# Side-chain swaps in a nanobody against UPF0102 protein DES40_2278

The target was UPF0102 protein DES40_2278, from Litorimonas.

Target sequence: MKRRQHFEKEGRKAEARIARYLRLRGYSILAERYKTAEGEIDIIAMKSNIIACVEVKQRANQYAANEAMDWRTEQRIMNAAEIWVEQHFHDLPTDFELRFDLALIVGPVSPFSKVTYLKHAFRPD

Starting nanobody, numbered sequentially along the chain: QVQLQESGGGLVQAGGSLRLSCAASGSTFSIIIMGWYRQAPGKEREFVAGISSRGKIIYADSVKGRFTISRDNDTVYLQMNSLKPEDTAVYYCAAFVLSRDRSITFKPYWGQGTQVTVSS

Computed backbone of the complex, before any changes:
């Protein structure tokens, strides 16, 4: 119980840190913890015509952080993104593009944690 | 990638009907949503109707009950009934595509448009 609550609290801290990171870079946060029956997206954010679907990862050390995103997690993010686009495409700029990103924090989460942010993290088939 | 060709536009009297078609070609298996937008002179392009590959349909409030969108494979149709002068616009077909070129992304592709003119 306490270990699960600790991991949930750290996950919420990591997502909050990344949301702040994105806001400081000019993004508007459109959704946090967007969940569907077919998958989930940690953060959906928008800057200009770009919609960033962001997966947030926090790892204790750099060794653990070198893990590649697994294919199953990638598919769930894409499934959720399709559902989100179906619900919102008609209210988006007509030149919108949706991008899949990875945001990583190594070590304990703080307001000053270094963020490694990878645009276009889903590569290639 | 994806090419879209609209057809079916023209001149019609108010109260009349028109049926627009848009055929998609190229890498069409990645099309997630097809739809129609329109642009009147001096106005921004606005949403009209959309249909997803999962069968979800959305209409703009201004056309609900008068327009019907349908899809047969890679062709989308817009049946426009009870047309009004304010429906006068260039109608654009749109396809929202999952692109897999250098990275995985969603983006729209557009047709060249077809003119619909509704006279009083």
């Amino acid at each position: 119980m306490k270990r699960r609550q600790h991991f949930e609290k750290e996950g919420r801290k990591a997502e909050a840190r990344i949301a702040r990171y994105l806001r400081l870079r000019g993004y508007s946060i459109l959704a946090e913890r967007y969940k569907t029956a077919e998958g989930e997206i940690d953060i959906i954010a928008m800057k200009s015509n770009i919609i960033a679907c962001v997966e947030v990862k926090q790892r204790a050390n750099q060794y653990a952080a070198n893990e590649a995103m697994d294919w199953r997690t990638e598919q769930r993010i894409m499934n959720a993104a399709e559902i989100w686009v179906e619900q919102h495409f008609h209210d988006l700029p007509t030149d919108f593009e949706l991008r899949f990103d990875l945001a990583l924090i190594v070590g304990p989460v703080s307001p000053f944690s270094k963020v490694t942010y990878l645009k276009h993290a889903f590569r290639p088939d | 990638q994806v090419q879209l060709q609209e057809s079916g536009g023209g001149l019609v009297q108010a109260g009349g009907s028109l049926r627009l078609s848009c055929a998609a070609s190229g890498s069409t298996f990645s099309i997630i949503i097809m739809g129609w937008y329109r642009q009147a002179p001096g106005k921004e392009r606005e949403f009209v109707a959309g249909i997803s590959s999962r069968g979800k349909i959305i209409y703009a409030d201004s056309v609900k009950g008068r327009f019907t969108i349908s899809r047969d494979n890679d062709t989308v149709y817009l049946q426009m009934n009870s047309l009004k002068p304010e429906d006068t616009a260039v109608y654009y077909c749109a396809a929202f595509v999952l692109s897999r070129d250098r990275s995985i992304t969603f983006k729209p592709y557009w047709g060249q448009g077809t003119q619909v003119t509704v006279s009083s």

All structures and changes in binding described here were computed by modelling the interfaces, and none was measured.

## 1. Positions 52, 96, 100 and 106

The starting nanobody, the initial reference, received glycine in place of Ser52, asparagine in place of Phe96, lysine in place of Arg100 and tyrosine in place of Phe106. Ser52 had hydrogen-bonded to target Glu86, and Arg100 had grazed target Met78. Binder Phe96 had met target Phe89 and Phe96, while Phe106 had rested against target Glu82, Val85 and Leu98.

The variant ranked lower and was dropped. Lys100 formed a salt bridge with target Asp125, but Gly52 lacked the hydrogen bond, Asn96 left target Phe89, and Tyr106 kept only target Leu98. Reduced nonpolar contact may have contributed, though no swap was tested alone.

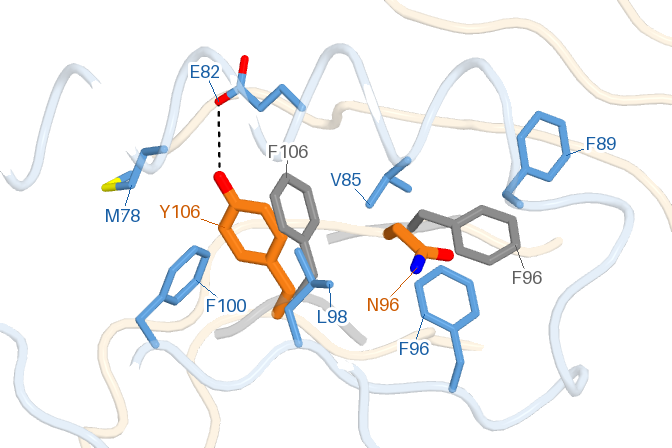
Tyrosine in place of Phe106 and asparagine in place of Phe96 near target Val85, Phe89, Phe96 and Leu98, with old side chains gray, new ones orange and target residues blue. Throughout, dashed lines are the polar contacts of just the one model drawn; the text follows the consensus of the predictions, so the two can differ.

## 2. Positions 30, 98, 102 and 103

This variant had asparagine in place of Ser30, isoleucine in place of Leu98, glycine in place of Arg102 and proline in place of Ser103. Of these, only Ser103 had touched the target steadily, hydrogen-bonding to its His120.

The calculation favored the set, which became the reference. Pro103 lay against target His120 and Arg123, Ile98 and Gly102 made glancing contacts, and Asn30 made no steady one. Proline restricts a backbone and glycine permits unusual turns, so the pair may have helped shape the CDR3 loop.

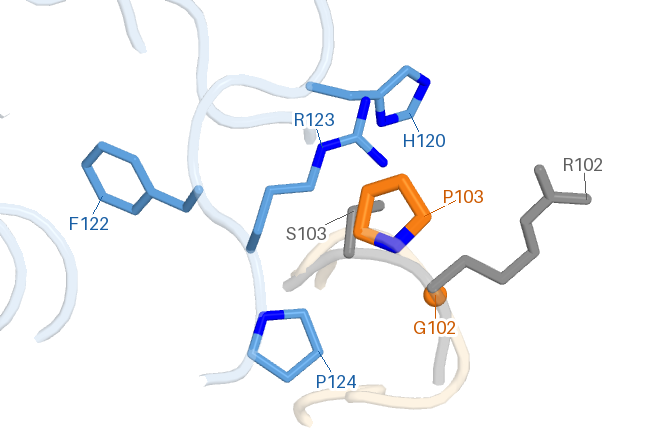
Proline in place of Ser103 and glycine in place of Arg102, with target His120, Phe122, Arg123 and Pro124.

## 3. Position 33

Valine went in place of Ile33, a CDR1 residue that had touched Val85, Glu86 and Phe89 on a target helix.

A predicted gain made this the new reference. Val33 kept target Glu86 and Phe89, while binder Ile98 reached target Glu82 and Thr105 reached target Arg99. The shorter side chain may have let neighboring parts of the binder settle better.

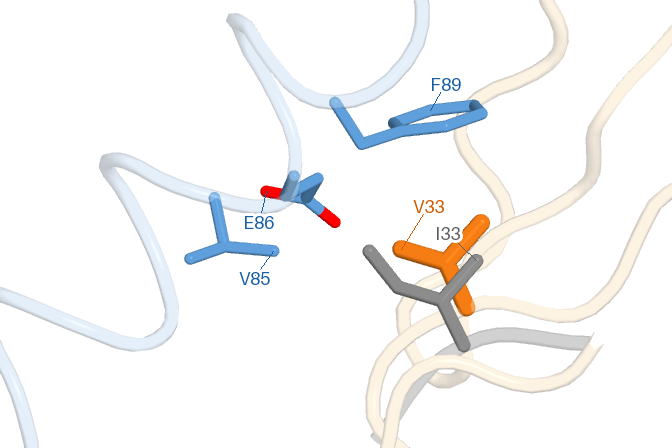
Valine in place of Ile33, with target Val85, Glu86 and Phe89.

## 4. Positions 56, 96, 103 and 104

The swaps were serine in place of Lys56, leucine in place of Phe96, arginine in place of Pro103 and valine in place of Ile104. On the target, Lys56 had touched Glu86, binder Phe96 the aromatic pair Phe89 and Phe96, and Pro103 both His120 and Arg123. Ile104 had contacted target Met78, Phe100 and Phe122 through Pro124, with a backbone hydrogen bond to Phe122.

The variant ranked far lower and was discarded. Leu96 kept both aromatic partners and Arg103 hydrogen-bonded to target His120, but Ser56 lost contact and Val104 retained only target Met78 and Phe100. A loosened CDR3 was a plausible cause, without any one swap being singled out.

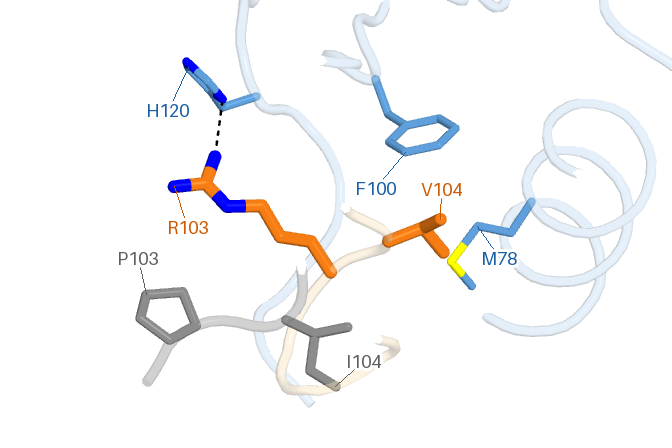
Valine in place of Ile104 and arginine in place of Pro103 near target Met78, Phe100 and His120, with the old binder superimposed on the new pose.

## 5. Position 103

Serine was restored in place of Pro103, which had lain against target His120 and Arg123.

The predicted loss was large, so proline stayed. Ser103 only brushed target Pro124, and neighboring Ile104 lost its backbone bond to target Phe122 and its contacts with Arg123 and Pro124. The proline ring probably both supplied contact and held the loop in register.

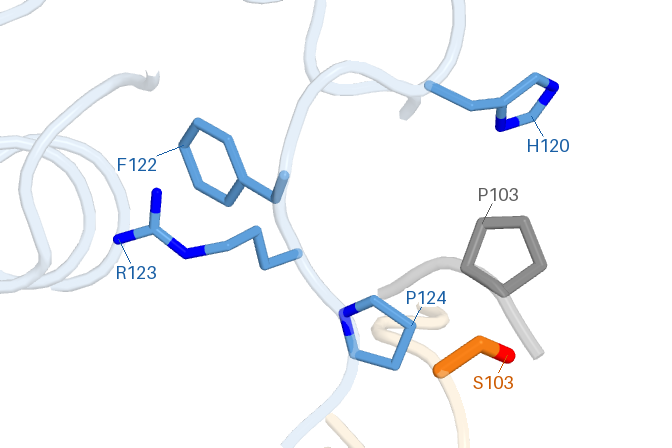
Serine in place of Pro103, with target His120, Phe122, Arg123 and Pro124.

## 6. Positions 96, 100, 105 and 108

CDR3 took histidine in place of Phe96, tryptophan in place of Arg100, tyrosine in place of Thr105 and isoleucine in place of Pro108. The old residues had touched, respectively, the target's Phe89 and Phe96, its Pro124 (faintly), its Glu97 and Arg99, and its Asp95.

The calculation strongly disfavored the combination, and it was set aside. Trp100 spread across target Met78, Glu82, Phe100 and Pro124, but the pose shifted. Pro103 left target His120 and Arg123, and Tyr105 made only faint contact. The added bulk may have displaced the loop.

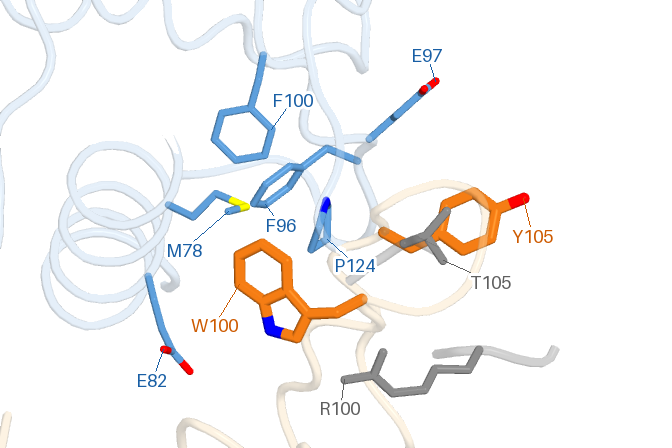
Tryptophan in place of Arg100 and tyrosine in place of Thr105 near target Met78, Glu82, Glu97 and Phe100, with the old binder superimposed on the new pose.

## 7. Position 56

In CDR2, arginine went in place of Lys56, which had leaned on target Glu86.

The ranking was essentially unchanged, and lysine was retained. Arg56 hydrogen-bonded to the backbone of target Glu86. Either long, positive side chain apparently suited this acidic neighborhood.

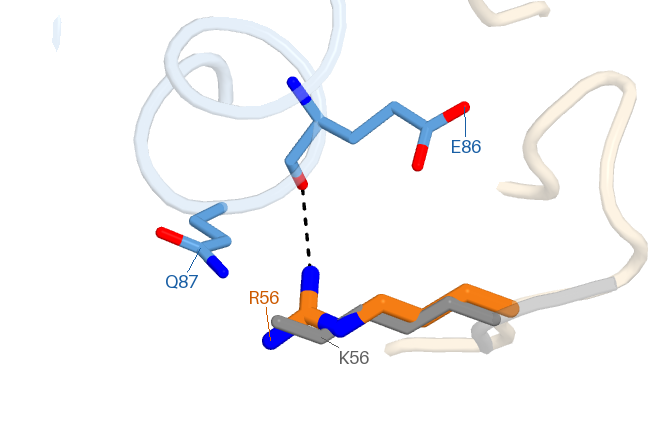
Arginine in place of Lys56, with target Glu86 and Gln87.

## 8. Position 104

Tryptophan was tried in place of Ile104, whose partners had been target Met78, Phe100 and Phe122 through Pro124.

This gave a predicted loss, and isoleucine stayed. Trp104 kept the backbone bond to target Phe122 and reached Glu74, but left Arg123 and Pro124. Next door, Thr105 traded its contacts with target Glu97 and Arg99 for a hydrogen bond to the backbone of target Leu98. The large ring probably fitted this hydrophobic site only by disturbing its neighbor.

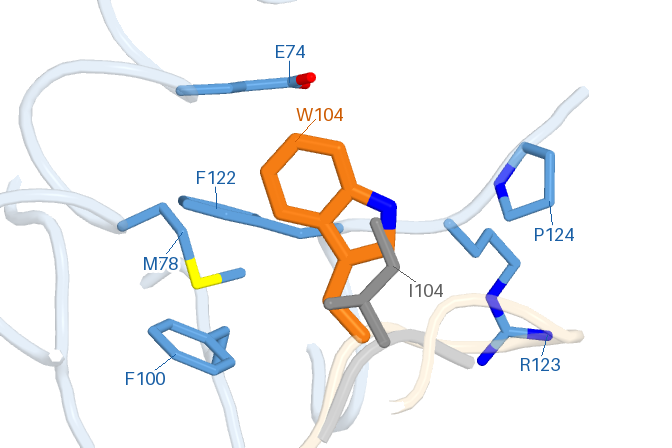
Tryptophan in place of Ile104, with target Glu74, Met78, Phe100 and Phe122.

## 9. Positions 32, 50, 54 and 96

This variant carried valine in place of Ile32, serine in place of Gly50, lysine in place of Arg54 and tyrosine in place of Phe96. Ile32 had touched target Glu82, Gly50 had grazed target Phe89, and binder Phe96 had met the aromatic pair. Arg54 had formed a salt bridge with target Glu38 while lying along Ile83 and Glu86.

It ranked lower and was not kept. Val32 and Tyr96 preserved their partners, and Ser50 met target Phe89 more fully. Lys54 kept the salt bridge but lost target Ile83 and Glu86, perhaps for lack of arginine's broad, flat end. The swaps' separate effects remained unknown.

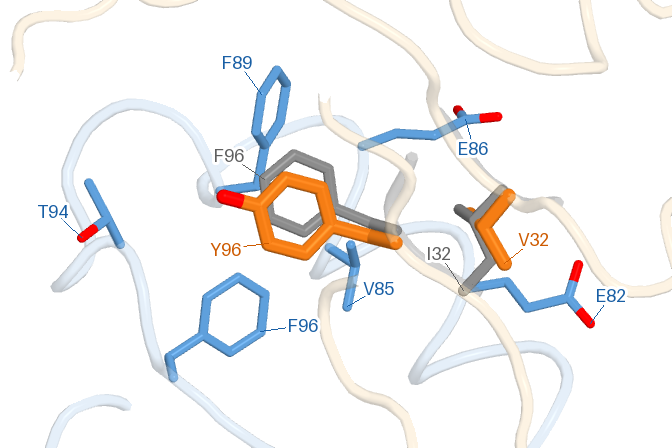
Tyrosine in place of Phe96 and valine in place of Ile32, with target Glu82, Val85, Phe89 and Phe96.

## 10. Positions 33, 52, 96 and 98

Proline went in place of both Val33 and Ser52, with tyrosine in place of Phe96 and asparagine in place of Ile98. Val33 had touched target Glu86 and Phe89, and Ser52 had hydrogen-bonded to that glutamate. Binder Phe96 had met the aromatic pair, and Ile98 target Glu82.

A large predicted loss left the reference as it was. Asn98 hydrogen-bonded to target Glu82, and binder Ser53 took over the bond to Glu86 that Pro52 could not donate. However, Tyr96 left target Phe96, and Ile104 lost its backbone bond to target Phe122. The prolines may have distorted their loops, though neither was tested alone.

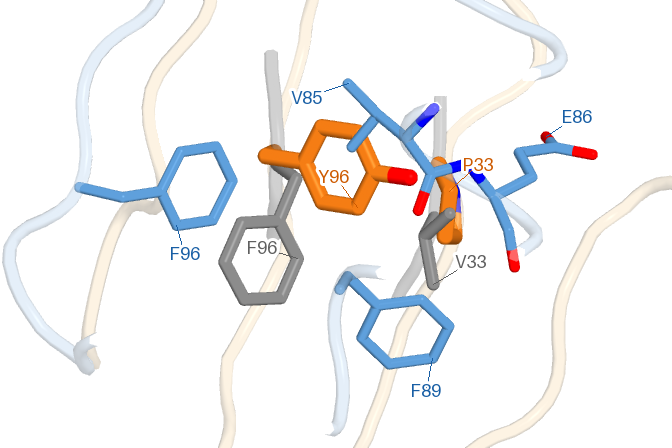
Tyrosine in place of Phe96 and proline in place of Val33, with target Val85, Glu86, Phe89 and Phe96.

## 11. Position 102

Leucine was put in place of Gly102, which had only skimmed target Pro124.

The swap was strongly disfavored by the calculation, and glycine remained. Leu102 made firmer contact with target Pro124, but Ile104 lost that residue, along with target Arg123 and the backbone bond to Phe122. A side chain here probably crowded the target or hindered the loop's turn.

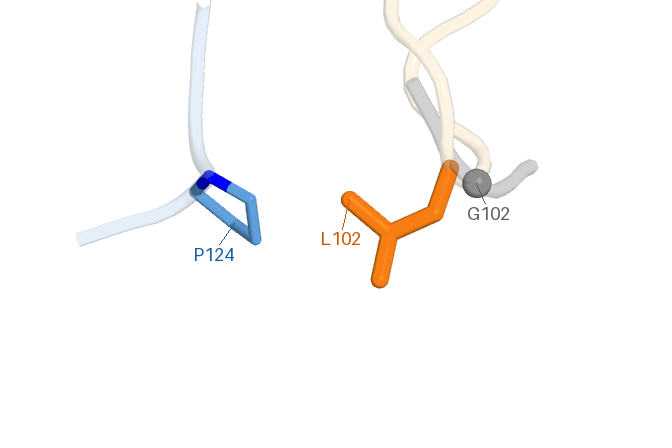
Leucine in place of Gly102, with target Pro124.

## 12. Positions 58, 100, 102 and 106

The binder received glutamate in place of Ile58, asparagine in place of Arg100, proline in place of Gly102 and tryptophan in place of Phe106. Ile58 had touched target His90, while Arg100 and Gly102 had grazed target Pro124. Phe106 had sat among target Ala81, Glu82, Val85, Leu98 and Phe100, backbone-bonded to Leu98.

This variant ranked far lower and was abandoned. Trp106 kept that bond but exchanged target Val85 for Met78. Glu58 hardly reached target His90, Asn100 had no steady partner, and both Pro103 and Ile104 lost target Arg123. Removing the glycine may again have mattered, though the other swaps could also have contributed.

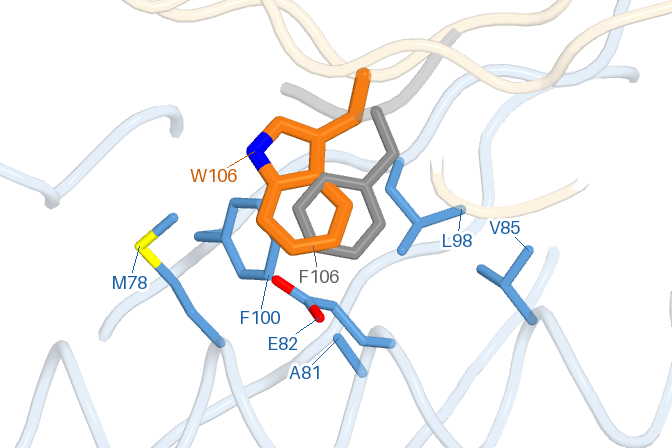
Tryptophan in place of Phe106, with target Met78, Ala81, Glu82, Val85, Leu98 and Phe100.

## 13. Position 52

Arginine was introduced in place of Ser52, a hydrogen-bond donor to target Glu86.

The result was a large predicted loss, so serine stayed. Arg52 did form a salt bridge with target Glu86, while binder Ile98 lost target Glu82. The charges matched, but a long side chain may have been awkward where a short one already reached, especially with binder Arg54 and Lys56 nearby.

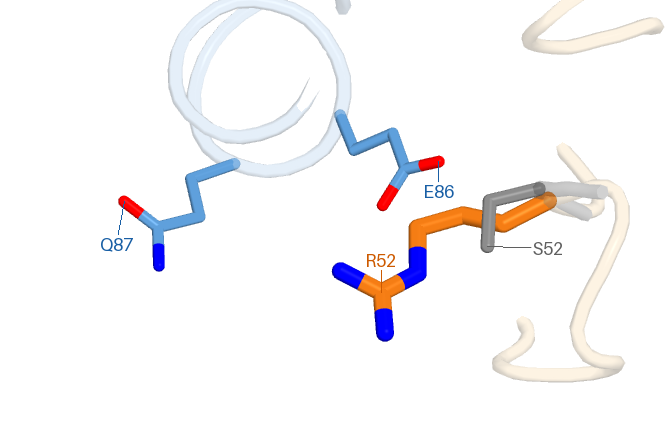
Arginine in place of Ser52, with target Glu86 and Gln87.

## 14. Position 32

Tyrosine went in place of Ile32, which had rested against target Glu82.

The variant ranked far lower, and isoleucine was retained. Tyr32 still touched target Glu82, and little changed elsewhere beyond small rearrangements such as Thr105 leaving target Arg99. The contacts did not explain so large a drop.

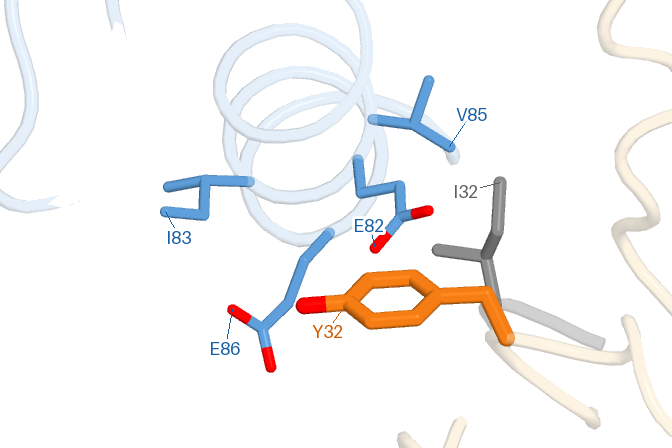
Tyrosine in place of Ile32, with target Glu82, Ile83, Val85 and Glu86.

## 15. Position 104

Alanine was tried in place of Ile104, which had spanned target Met78, Phe100 and Phe122 through Pro124.

The calculation disfavored it, leaving the reference unchanged. Ala104 kept only target Met78 and Phe100 and lost the backbone bond to Phe122. Thr105 rearranged as it had beside tryptophan. A methyl group was probably too small to anchor the loop here.

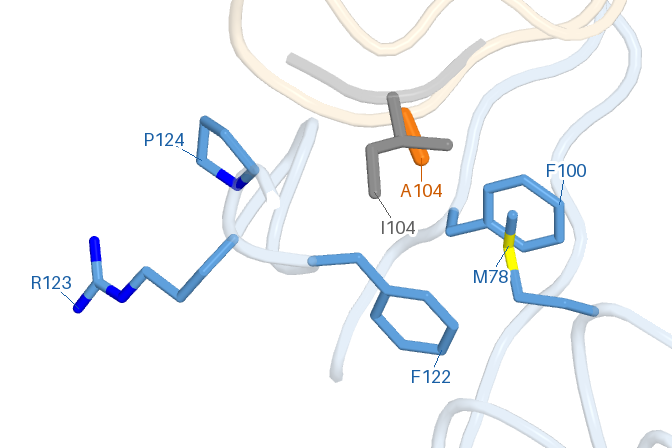
Alanine in place of Ile104, with target Met78, Phe100, Phe122, Arg123 and Pro124.

## 16. Position 96

Leucine went in place of binder Phe96, this time alone. The old ring had touched target Phe89 and Phe96.

The variant ranked higher and became the reference. Leu96 kept target Phe96 and exchanged Phe89 for Val85. Binder Pro108 moved from target Asp95 to Phe96, and Lys56 reached target Gln87. A smaller side chain that was still fully nonpolar may have nested better in this hydrophobic patch.

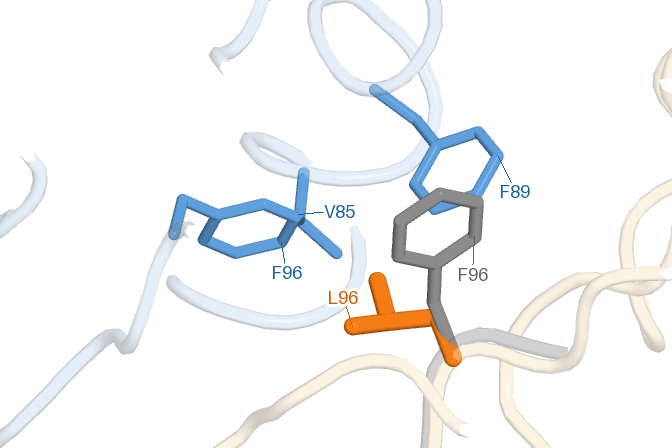
Leucine in place of Phe96, with target Val85, Phe89 and Phe96.

## 17. Position 104

Valine alone went in place of Ile104, which had again contacted target Met78, Phe100 and Phe122 through Pro124.

There was no clear predicted gain or loss, and isoleucine was kept. Val104 gave up target Arg123 and Pro124 but held Met78, Phe100 and Phe122, including the backbone bond, suggesting that these were the important contacts. With both Leu96 and Val104 now shown to be tolerated, suspicion for the loss in variant 4 fell mainly on its removal of Pro103.

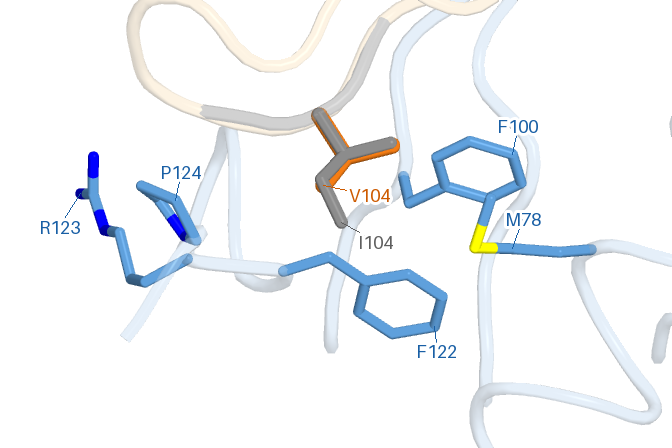
Valine in place of Ile104, with target Met78, Phe100, Phe122, Arg123 and Pro124.

## What the predictions favored

The best design was variant 16, which ranked far higher than the start and had a confidently predicted interface. It carried forward Asn30, Val33, Leu96, Ile98, Gly102 and Pro103.

Final sequence: QVQLQESGGGLVQAGGSLRLSCAASGSTFNIIVMGWYRQAPGKEREFVAGISSRGKIIYADSVKGRFTISRDNDTVYLQMNSLKPEDTAVYYCAALVISRDGPITFKPYWGQGTQVTVSS

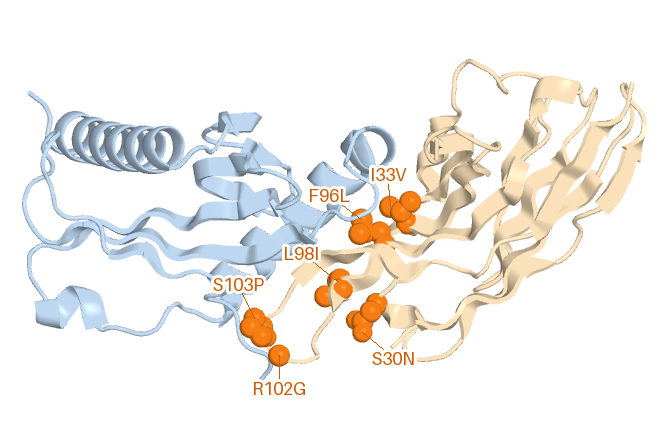
The whole final complex, with the target pale blue, the binder pale orange and the side chains that differ from the start as orange spheres.

The predictions favored a CDR3 held to the target by backbone hydrogen bonds, from binder position 104 to target Phe122 and from 106 to target Leu98. Position 104 suited a medium, branched hydrophobic residue against target Met78 and Phe100, and Gly102 and Pro103 appeared to set it in place. Leucine was preferred at 96, against target Val85 and Phe96. Phe106 remained between the target's helix and strand, though its alternatives were tested only in combinations.

Along the target helix, the calculation favored compact nonpolar side chains at binder positions 32 and 33. Near target Glu38 and Glu86, the best design kept a small serine at 52, arginine at 54 and lysine at 56, where arginine did about as well.

The swaps to avoid, by these predictions, were tyrosine at 32, arginine at 52, leucine at 102, serine at 103, and either tryptophan or alanine at 104. An added salt bridge or a larger side chain was no guarantee of a predicted gain, particularly when the existing CDR3 contacts were disturbed.